Student: Our target is the YppE family protein from Cytobacillus, possibly one domain of it: MSKYKELYDLSIYLLECNDKSLRQLESIKNEEGYEPDFFHAVKPFADKVHEALKEWKKLSLEWIKEQHPKYIYQMQIDTAYENIELVTVQSFYQDTRIKKFKDMHQSIQYLLQSIIEQINERNGAQL
The starting design is a nanobody: EVQLVESGGGLVQAGDSLRLSCTASGRTSSKSLMAWFRQAPGKEREFVSVIDVKKGDTDYADSVRGRFSISADSAKNTVYLQMNSLKPEDTAVYYCAVMSPLALIRRLYREQNGHWGQGTQVTVSS

Modelled complex:
Amino acid sequence: MSKYKELYDLSIYLLECNDKSLRQLESIKNEEGYEPDFFHAVKPFADKVHEALKEWKKLSLEWIKEQHPKYIYQMQIDTAYENIELVTVQSFYQDTRIKKFKDMHQSIQYLLQSIIEQINERNGAQL
Amino acid sequence: EVQLVESGGGLVQAGDSLRLSCTASGRTSSKSLMAWFRQAPGKEREFVSVIDVKKGDTDYADSVRGRFSISADSAKNTVYLQMNSLKPEDTAVYYCAVMSPLALIRRLYREQNGHWGQGTQVTVSS
Repeated sequence: MSKYKELYDLSIYLLECNDKSLRQLESIKNEEGYEPDFFHAVKPFADKVHEALKEWKKLSLEWIKEQHPKYIYQMQIDTAYENIELVTVQSFYQDTRIKKFKDMHQSIQYLLQSIIEQINERNGAQL
Repeated sequence: EVQLVESGGGLVQAGDSLRLSCTASGRTSSKSLMAWFRQAPGKEREFVSVIDVKKGDTDYADSVRGRFSISADSAKNTVYLQMNSLKPEDTAVYYCAVMSPLALIRRLYREQNGHWGQGTQVTVSS
């Protein structure tokens, strides 16, 4: 039953990181004198997200192979992997194109919520 | 368009020091991350060092940490790589680059949005 608990927990974590990234970008967009801090802010956050993201992708692909979830395929996992990496870093830079960022954020959110919901349905657990 | 010119390469003996320079010219980039990479014959290009030229922070590959030092002179648009205690395995073409933050974080040298110089040869004989 808890075989996919780690995938579930990582999906929740990445969803929270995705929300934090959007709030980060919105917060800095009009901040005068803002300078990104690559070594003490950008890299530590990006490294932490990347560690979770690597394991999340591995477990997601195993889950797809074993459970055949509805409308969730490897291409969507690969796309979300790339988009999460981009969103995580871009959230620290004022010159980020906000429309493209929000499109990626929404795509990430939709996929992660779908994974969480399908794991809950198959385990009988409710959020 | 940004152009990057490396200089200072050469033939040296193991244990020697060498200083590489990289001068940027052309269109100003908003990115402040400049890096050194190297590529030995038959091998993939590998990260050596990076500096944030605005804040002065640096990082190094483990293979060169403690032996190499990166610095910048923003007035000259120039980044330096001081290479001490050189070893034969340091033999490579050294490249200067302006790199995107994502490429540097993941060391994704083939996915960069950066600009590269033409390289300078460093040969370390035993």
Where on the target does it sit?

Tutor: On a patch built mostly from helices. Phe38 and Phe39 form its greasy centre, with Leu86 and Val89 nearby. Around them are acidic residues, Asp47, Glu82 and Glu85, plus Lys43 and His50. Loops add Glu35, Pro36, Asp37, Tyr93 and Asp95. In the starting model, the binder's CDR1 places Leu33 on Phe38, and its CDR2 lays Val50, Asp52, Asp57 and Asp59 against Phe39, with Lys55 by Asp37. CDR3 brings Pro101, Leu104 and Ile105 to Phe38, Leu102 to Leu86 and Val89, and Arg106 to Glu85 as a salt bridge. Everything we discuss, structures and outcomes alike, is a prediction model's opinion of the interface; nothing here was measured in a lab. Binder numbers simply count along the chain, not by an antibody scheme.

Student: Start with D52L, in CDR2. What does it do?

Tutor: It is expected to hurt, so the starting design stays the current lead. Asp52 rests against the target's Phe39; Leu52 moves to Phe38 instead. Lys31 picks up Tyr93 and a salt bridge with Asp95, but Leu102 loses Leu86. Perhaps that lost greasy contact costs more than the new ones return.

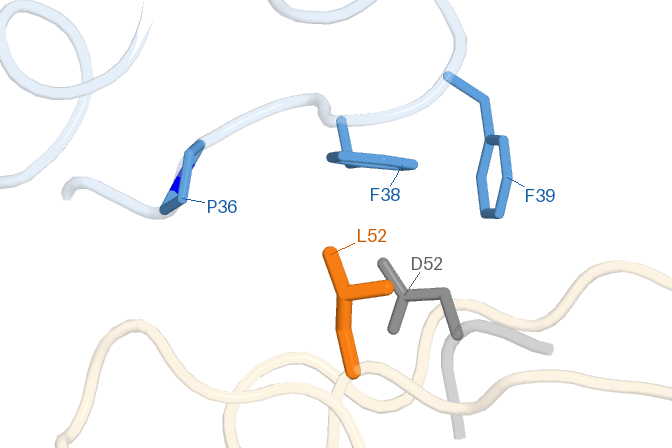
D52L, with the old side chain in gray, the new one in orange and the target's Pro36, Phe38 and Phe39 in blue. These views use one predicted model apiece and draw its polar contacts as dashes; a bond that most other predictions lack is treated as absent in the text.

Student: Next is S30R/L102T, one swap in CDR1 and one in CDR3.

Tutor: Predicted affinity is lower, and the lead stays. Ser30 has no steady contact to lose, and Arg30 isn't placed with any confidence. Leu102 sits on Leu86 and Val89, while Thr102 has no reliable position there. A smaller, more polar side chain probably suits that greasy spot less well, though the pair was only tried together.

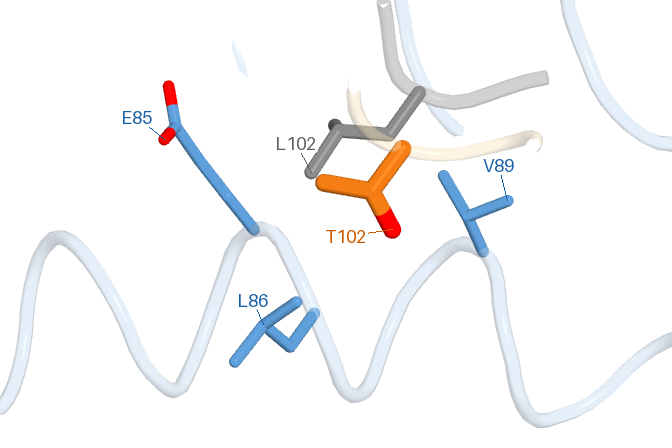
L102T, with the target's Glu85, Leu86 and Val89.

Student: What about K54S/L104Y, in CDR2 and CDR3?

Tutor: This mutant is expected to help, and it becomes the current lead. Position 54 only grazes the target's loop, near Glu35, before and after. Tyr104 keeps Leu104's place on Phe38, where an aromatic ring may be a better partner for another ring. Elsewhere, Asp52's side chain now hydrogen-bonds to the backbone of Phe38, though it also sits near the like-charged Asp37. Lys31 reaches Tyr93, and Ile105 lets go of Ala46. The two swaps can't be credited separately.

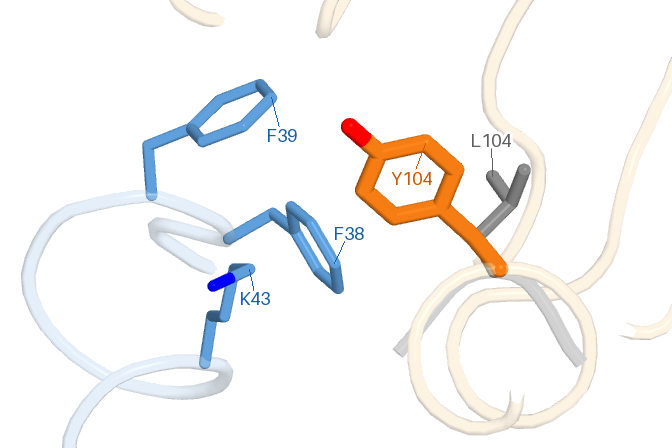
L104Y, with the target's Phe38, Phe39 and Lys43.

Student: On that lead, try K31R in CDR1.

Tutor: No real change is predicted, so the lead stays. Lys31 already touches Tyr93 and forms a salt bridge with Asp95. Arg31 keeps both and adds a hydrogen bond to Thr96, while Arg106 loses some contact with Glu85. Both side chains are positive, which may be what counts beside Asp95.

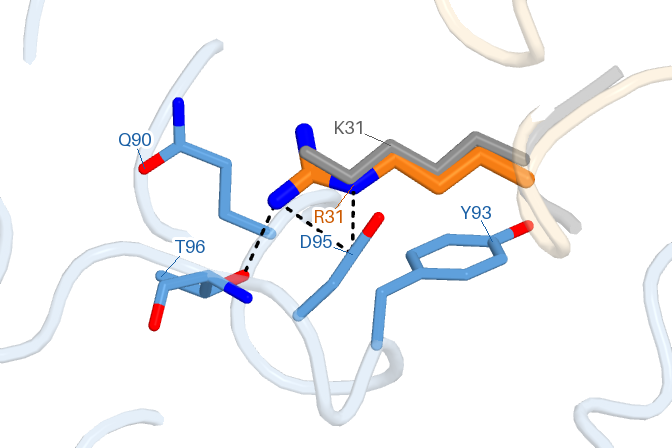
K31R, with the target's Gln90, Tyr93, Asp95 and Thr96.

Student: And K31V/L33F, both in CDR1?

Tutor: Predicted affinity is much lower, and the lead is kept. Val31 loses Tyr93 and the salt bridge with Asp95, having neither the charge nor the length of lysine. Phe33 still covers Phe38, as Leu33 did. Asp52 also loses its contacts with Phe38 and Phe39. The missing charge is a plausible cause, but L33F can't be cleared, since the two came together.

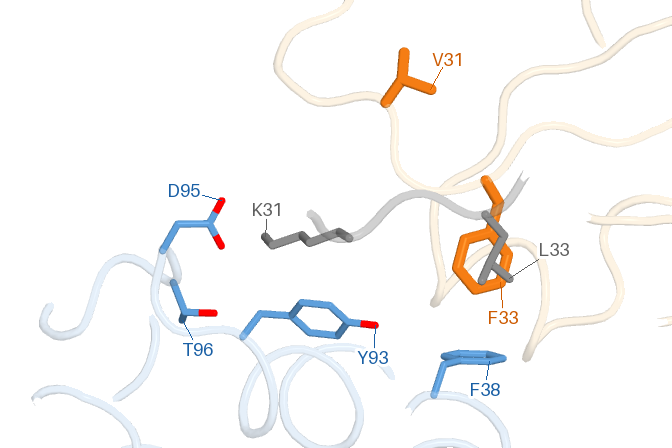
K31V/L33F, with the target's Phe38, Tyr93, Asp95 and Thr96.

Student: Now K55R, in CDR2.

Tutor: Predicted affinity is about level, so the lead doesn't move. Lys55 lies along Glu35 and Asp37. Arg55 gives up Glu35 but makes a salt bridge with Asp37. Either residue puts a positive charge next to acidic ones, which may be why they score alike.

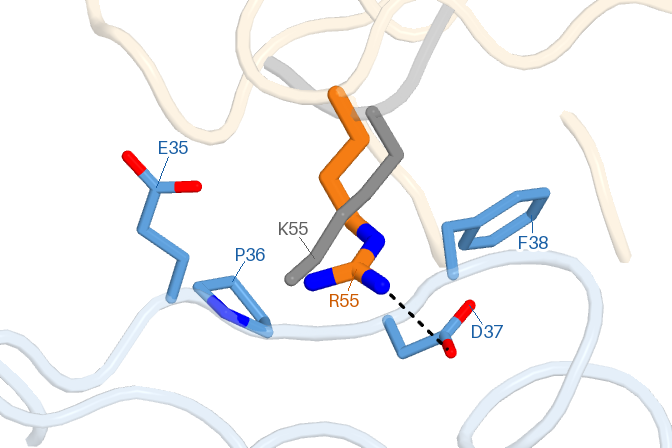
K55R, with the target's Glu35, Pro36, Asp37 and Phe38.

Student: D52N/D57E changes two acidic CDR2 residues. How does it fare?

Tutor: It is expected to hurt, and the lead stays. Asn52 makes only glancing contact with Phe38 and Phe39, without Asp52's hydrogen bond to the Phe38 backbone. Glu57 still meets Phe39 and still sits near like-charged Asp37, but loses a hydrogen bond to His40. Lys55 also drifts off Asp37. Fewer polar contacts may explain the drop, but not which swap causes it.

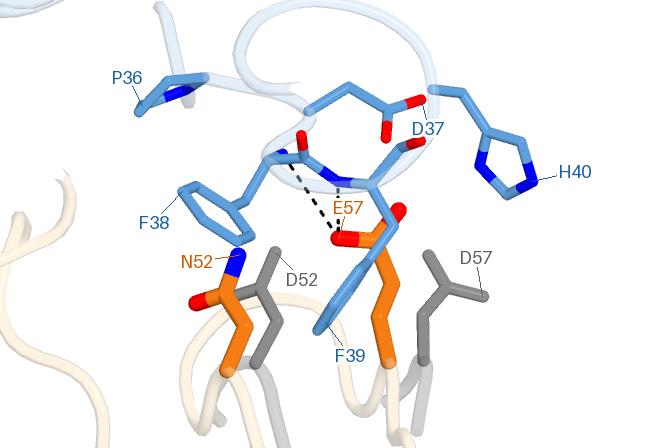
D52N/D57E, with the target's Pro36, Asp37, Phe38, Phe39 and His40.

Student: What of I105L, in CDR3?

Tutor: Predicted affinity is higher, and this mutant becomes the current lead. Both Ile105 and Leu105 lie against Phe38 and Lys43, so the contacts don't explain the gain. Leucine is just as greasy but shaped differently, and may simply fit better.

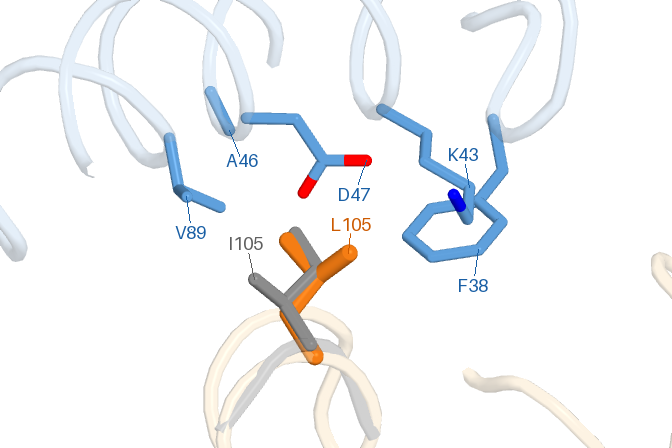
I105L, with the target's Phe38, Lys43, Ala46, Asp47 and Val89.

Student: Then K55R/M99L/Y109R, one swap in CDR2 and two in CDR3?

Tutor: It is expected to help, and it takes over as the current lead. Tyr109 has no steady contact, whereas Arg109 forms salt bridges with Asp47 and Glu85 and a hydrogen bond to His50. Arg55 pairs with Asp37, and position 99 touches nothing either way. A positive charge among acidic residues is the likeliest reason, and K55R alone made no difference on an earlier lead. Still, the three aren't separated here. Asp52 loses its firm contacts with Phe38 and Phe39, yet the mutant as a whole comes out ahead.

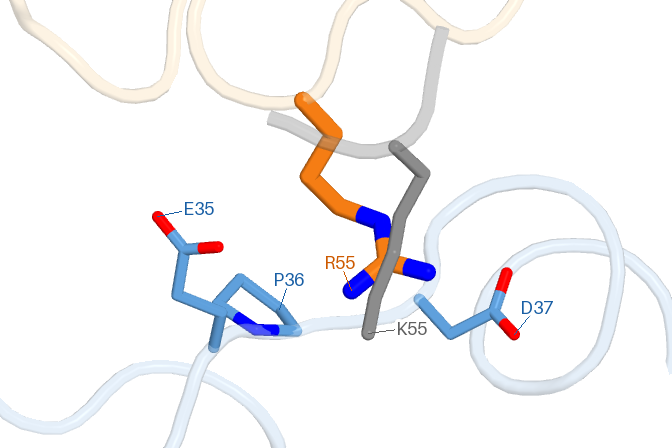
K55R, with the target's Glu35, Pro36 and Asp37.

Student: Let's repeat K31R on this new lead.

Tutor: Again, no change is predicted, and the lead stays. Lys31 now touches only Tyr93. Arg31 adds a salt bridge with Asp95 and a hydrogen bond to Thr96, and the contacts don't say why these bring no benefit.

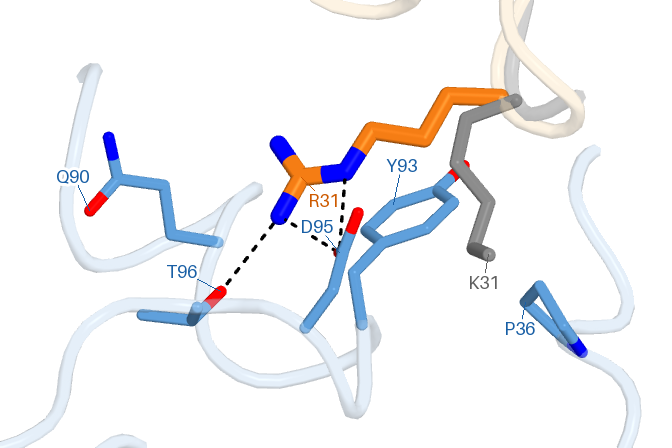
K31R on the newer lead, with the target's Pro36, Gln90, Tyr93, Asp95 and Thr96.

Student: S54H puts a bigger side chain in CDR2. Does it matter?

Tutor: Predicted affinity stays put, and so does the lead. Ser54 and His54 both just brush Glu35, so this position probably lies at the edge of the interface.

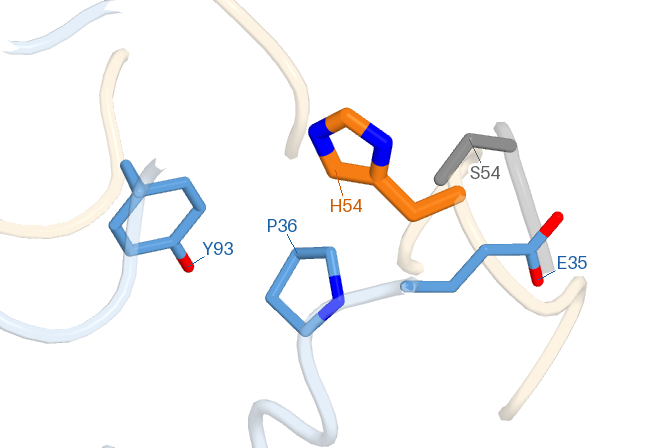
S54H, with the target's Glu35, Pro36 and Tyr93.

Student: How about D52V/L102R, in CDR2 and CDR3?

Tutor: Predicted affinity is lower, and the lead is kept. Val52 settles on Phe38 and Phe39, more firmly than Asp52 does in this lead. Arg102 gains a salt bridge with Glu82 and keeps Leu86, but loses Val89. Arg109 also drops its hydrogen bond to His50. A charged side chain may be a poor trade for leucine in a greasy spot, though D52V could share the blame.

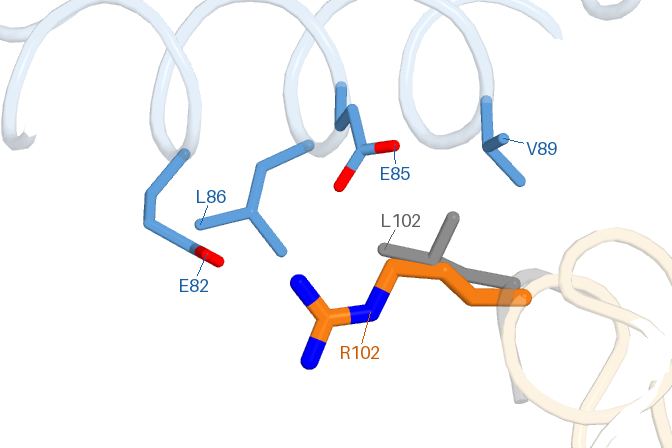
L102R, with the target's Glu82, Glu85, Leu86 and Val89.

Student: And S100T, in CDR3?

Tutor: It makes no predicted difference, and the lead stays. Neither Ser100 nor Thr100 has a steady contact with the target, and both are small and polar.

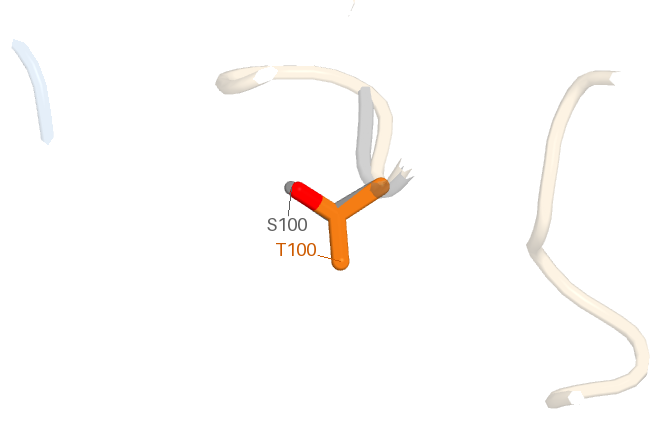
S100T, with no target residue close enough to be drawn.

Student: Combine them, then: K31R/S100T.

Tutor: Still level, so the lead holds. Arg31 touches Tyr93 and pairs with Asp95, while Thr100 again reaches nothing. That matches what each swap does alone.

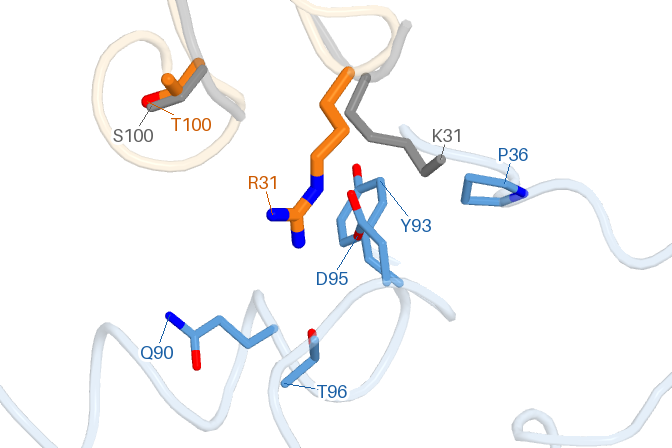
K31R/S100T, with the target's Pro36, Gln90, Tyr93, Asp95 and Thr96.

Student: What does P101T do, next door in CDR3?

Tutor: It is expected to hurt badly, and the lead stays. Pro101 touches both Phe38 and Tyr93; Thr101 keeps only Phe38. The loss spreads: Leu102 leaves Val89, and Arg109 loses its salt bridge with Glu85 and its hydrogen bond to His50. Proline is rigid, so it may be holding the loop in shape. This swap was made alone, so the drop is its own.

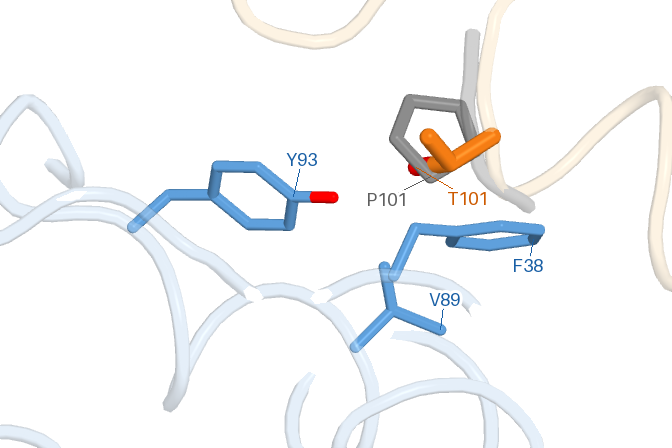
P101T, with the target's Phe38, Val89 and Tyr93.

Student: M34R, in CDR1, looks drastic. Is it?

Tutor: Not for predicted affinity, which is unchanged; the lead stays. Neither Met34 nor Arg34 has a steady contact with the target, so the interface has little to register.

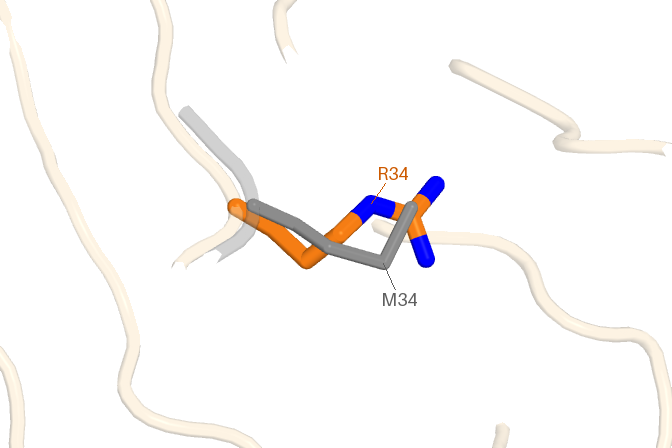
M34R, with no target residue close enough to be drawn.

Student: Last, Y104F in CDR3.

Tutor: No change is predicted, and the lead stands. Tyr104 and Phe104 both lie on Phe38, which suggests that the ring matters here and the hydroxyl doesn't.

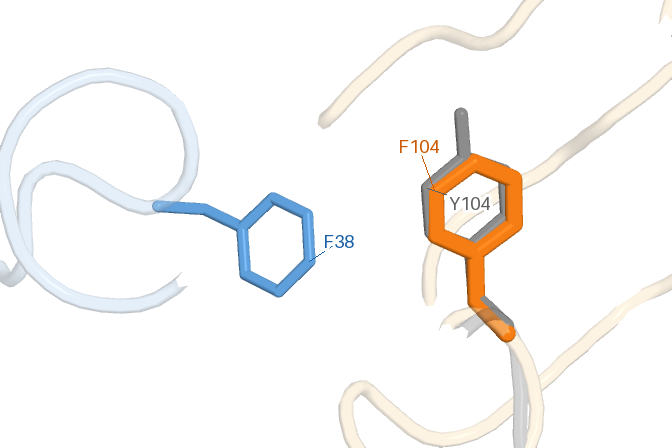
Y104F, with the target's Phe38.

Student: Which design ends up best?

Tutor: The K55R/M99L/Y109R mutant, which also carries K54S, L104Y and I105L from before. Its predicted affinity is far higher than the starting design's, and its modelled interface is confident.

The final design: EVQLVESGGGLVQAGDSLRLSCTASGRTSSKSLMAWFRQAPGKEREFVSVIDVSRGDTDYADSVRGRFSISADSAKNTVYLQMNSLKPEDTAVYYCAVLSPLAYLRRLRREQNGHWGQGTQVTVSS

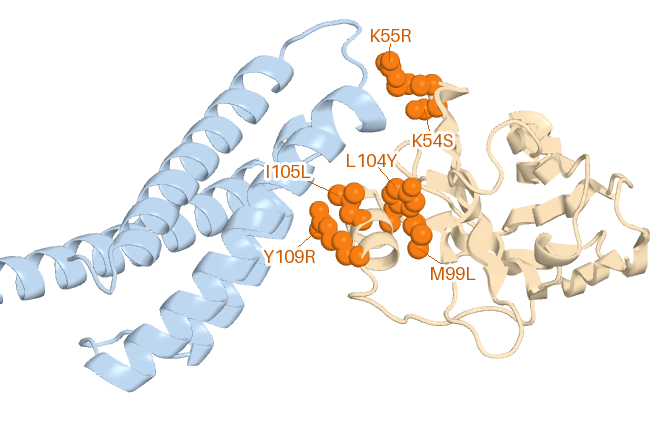
The whole complex, target in pale blue and binder in pale orange, with the side chains that differ from the start as orange spheres.

Student: So what does this target want from a binder?

Tutor: The predictions favor a greasy core with positive charges around it. Around Phe38, they favor Pro101, an aromatic ring at 104 and leucine at 105. Pro101 has the clearest single-swap evidence, and threonine is a poor substitute. Position 102 seems to want a greasy side chain for Leu86 and Val89; threonine and arginine both came with losses, though each had a partner swap.

For charge, arginine at 109 suits Asp47 and Glu85, and is the likeliest source of the last gain. Arg106 also faces Glu82 and Glu85. Position 55 takes lysine or arginine near Asp37, and 31 takes either near Tyr93 and Asp95. Avoid valine at 31, with the caution that it was tried only alongside L33F.

Asp52 is best left alone: leucine hurt by itself, and asparagine and valine were each in losing pairs. The contacts don't fully say why, since the best design keeps Asp52 with only weak contact. Positions 34, 54 and 100 tolerated the swaps tried on the later leads, so they are poor places to look for predicted gains.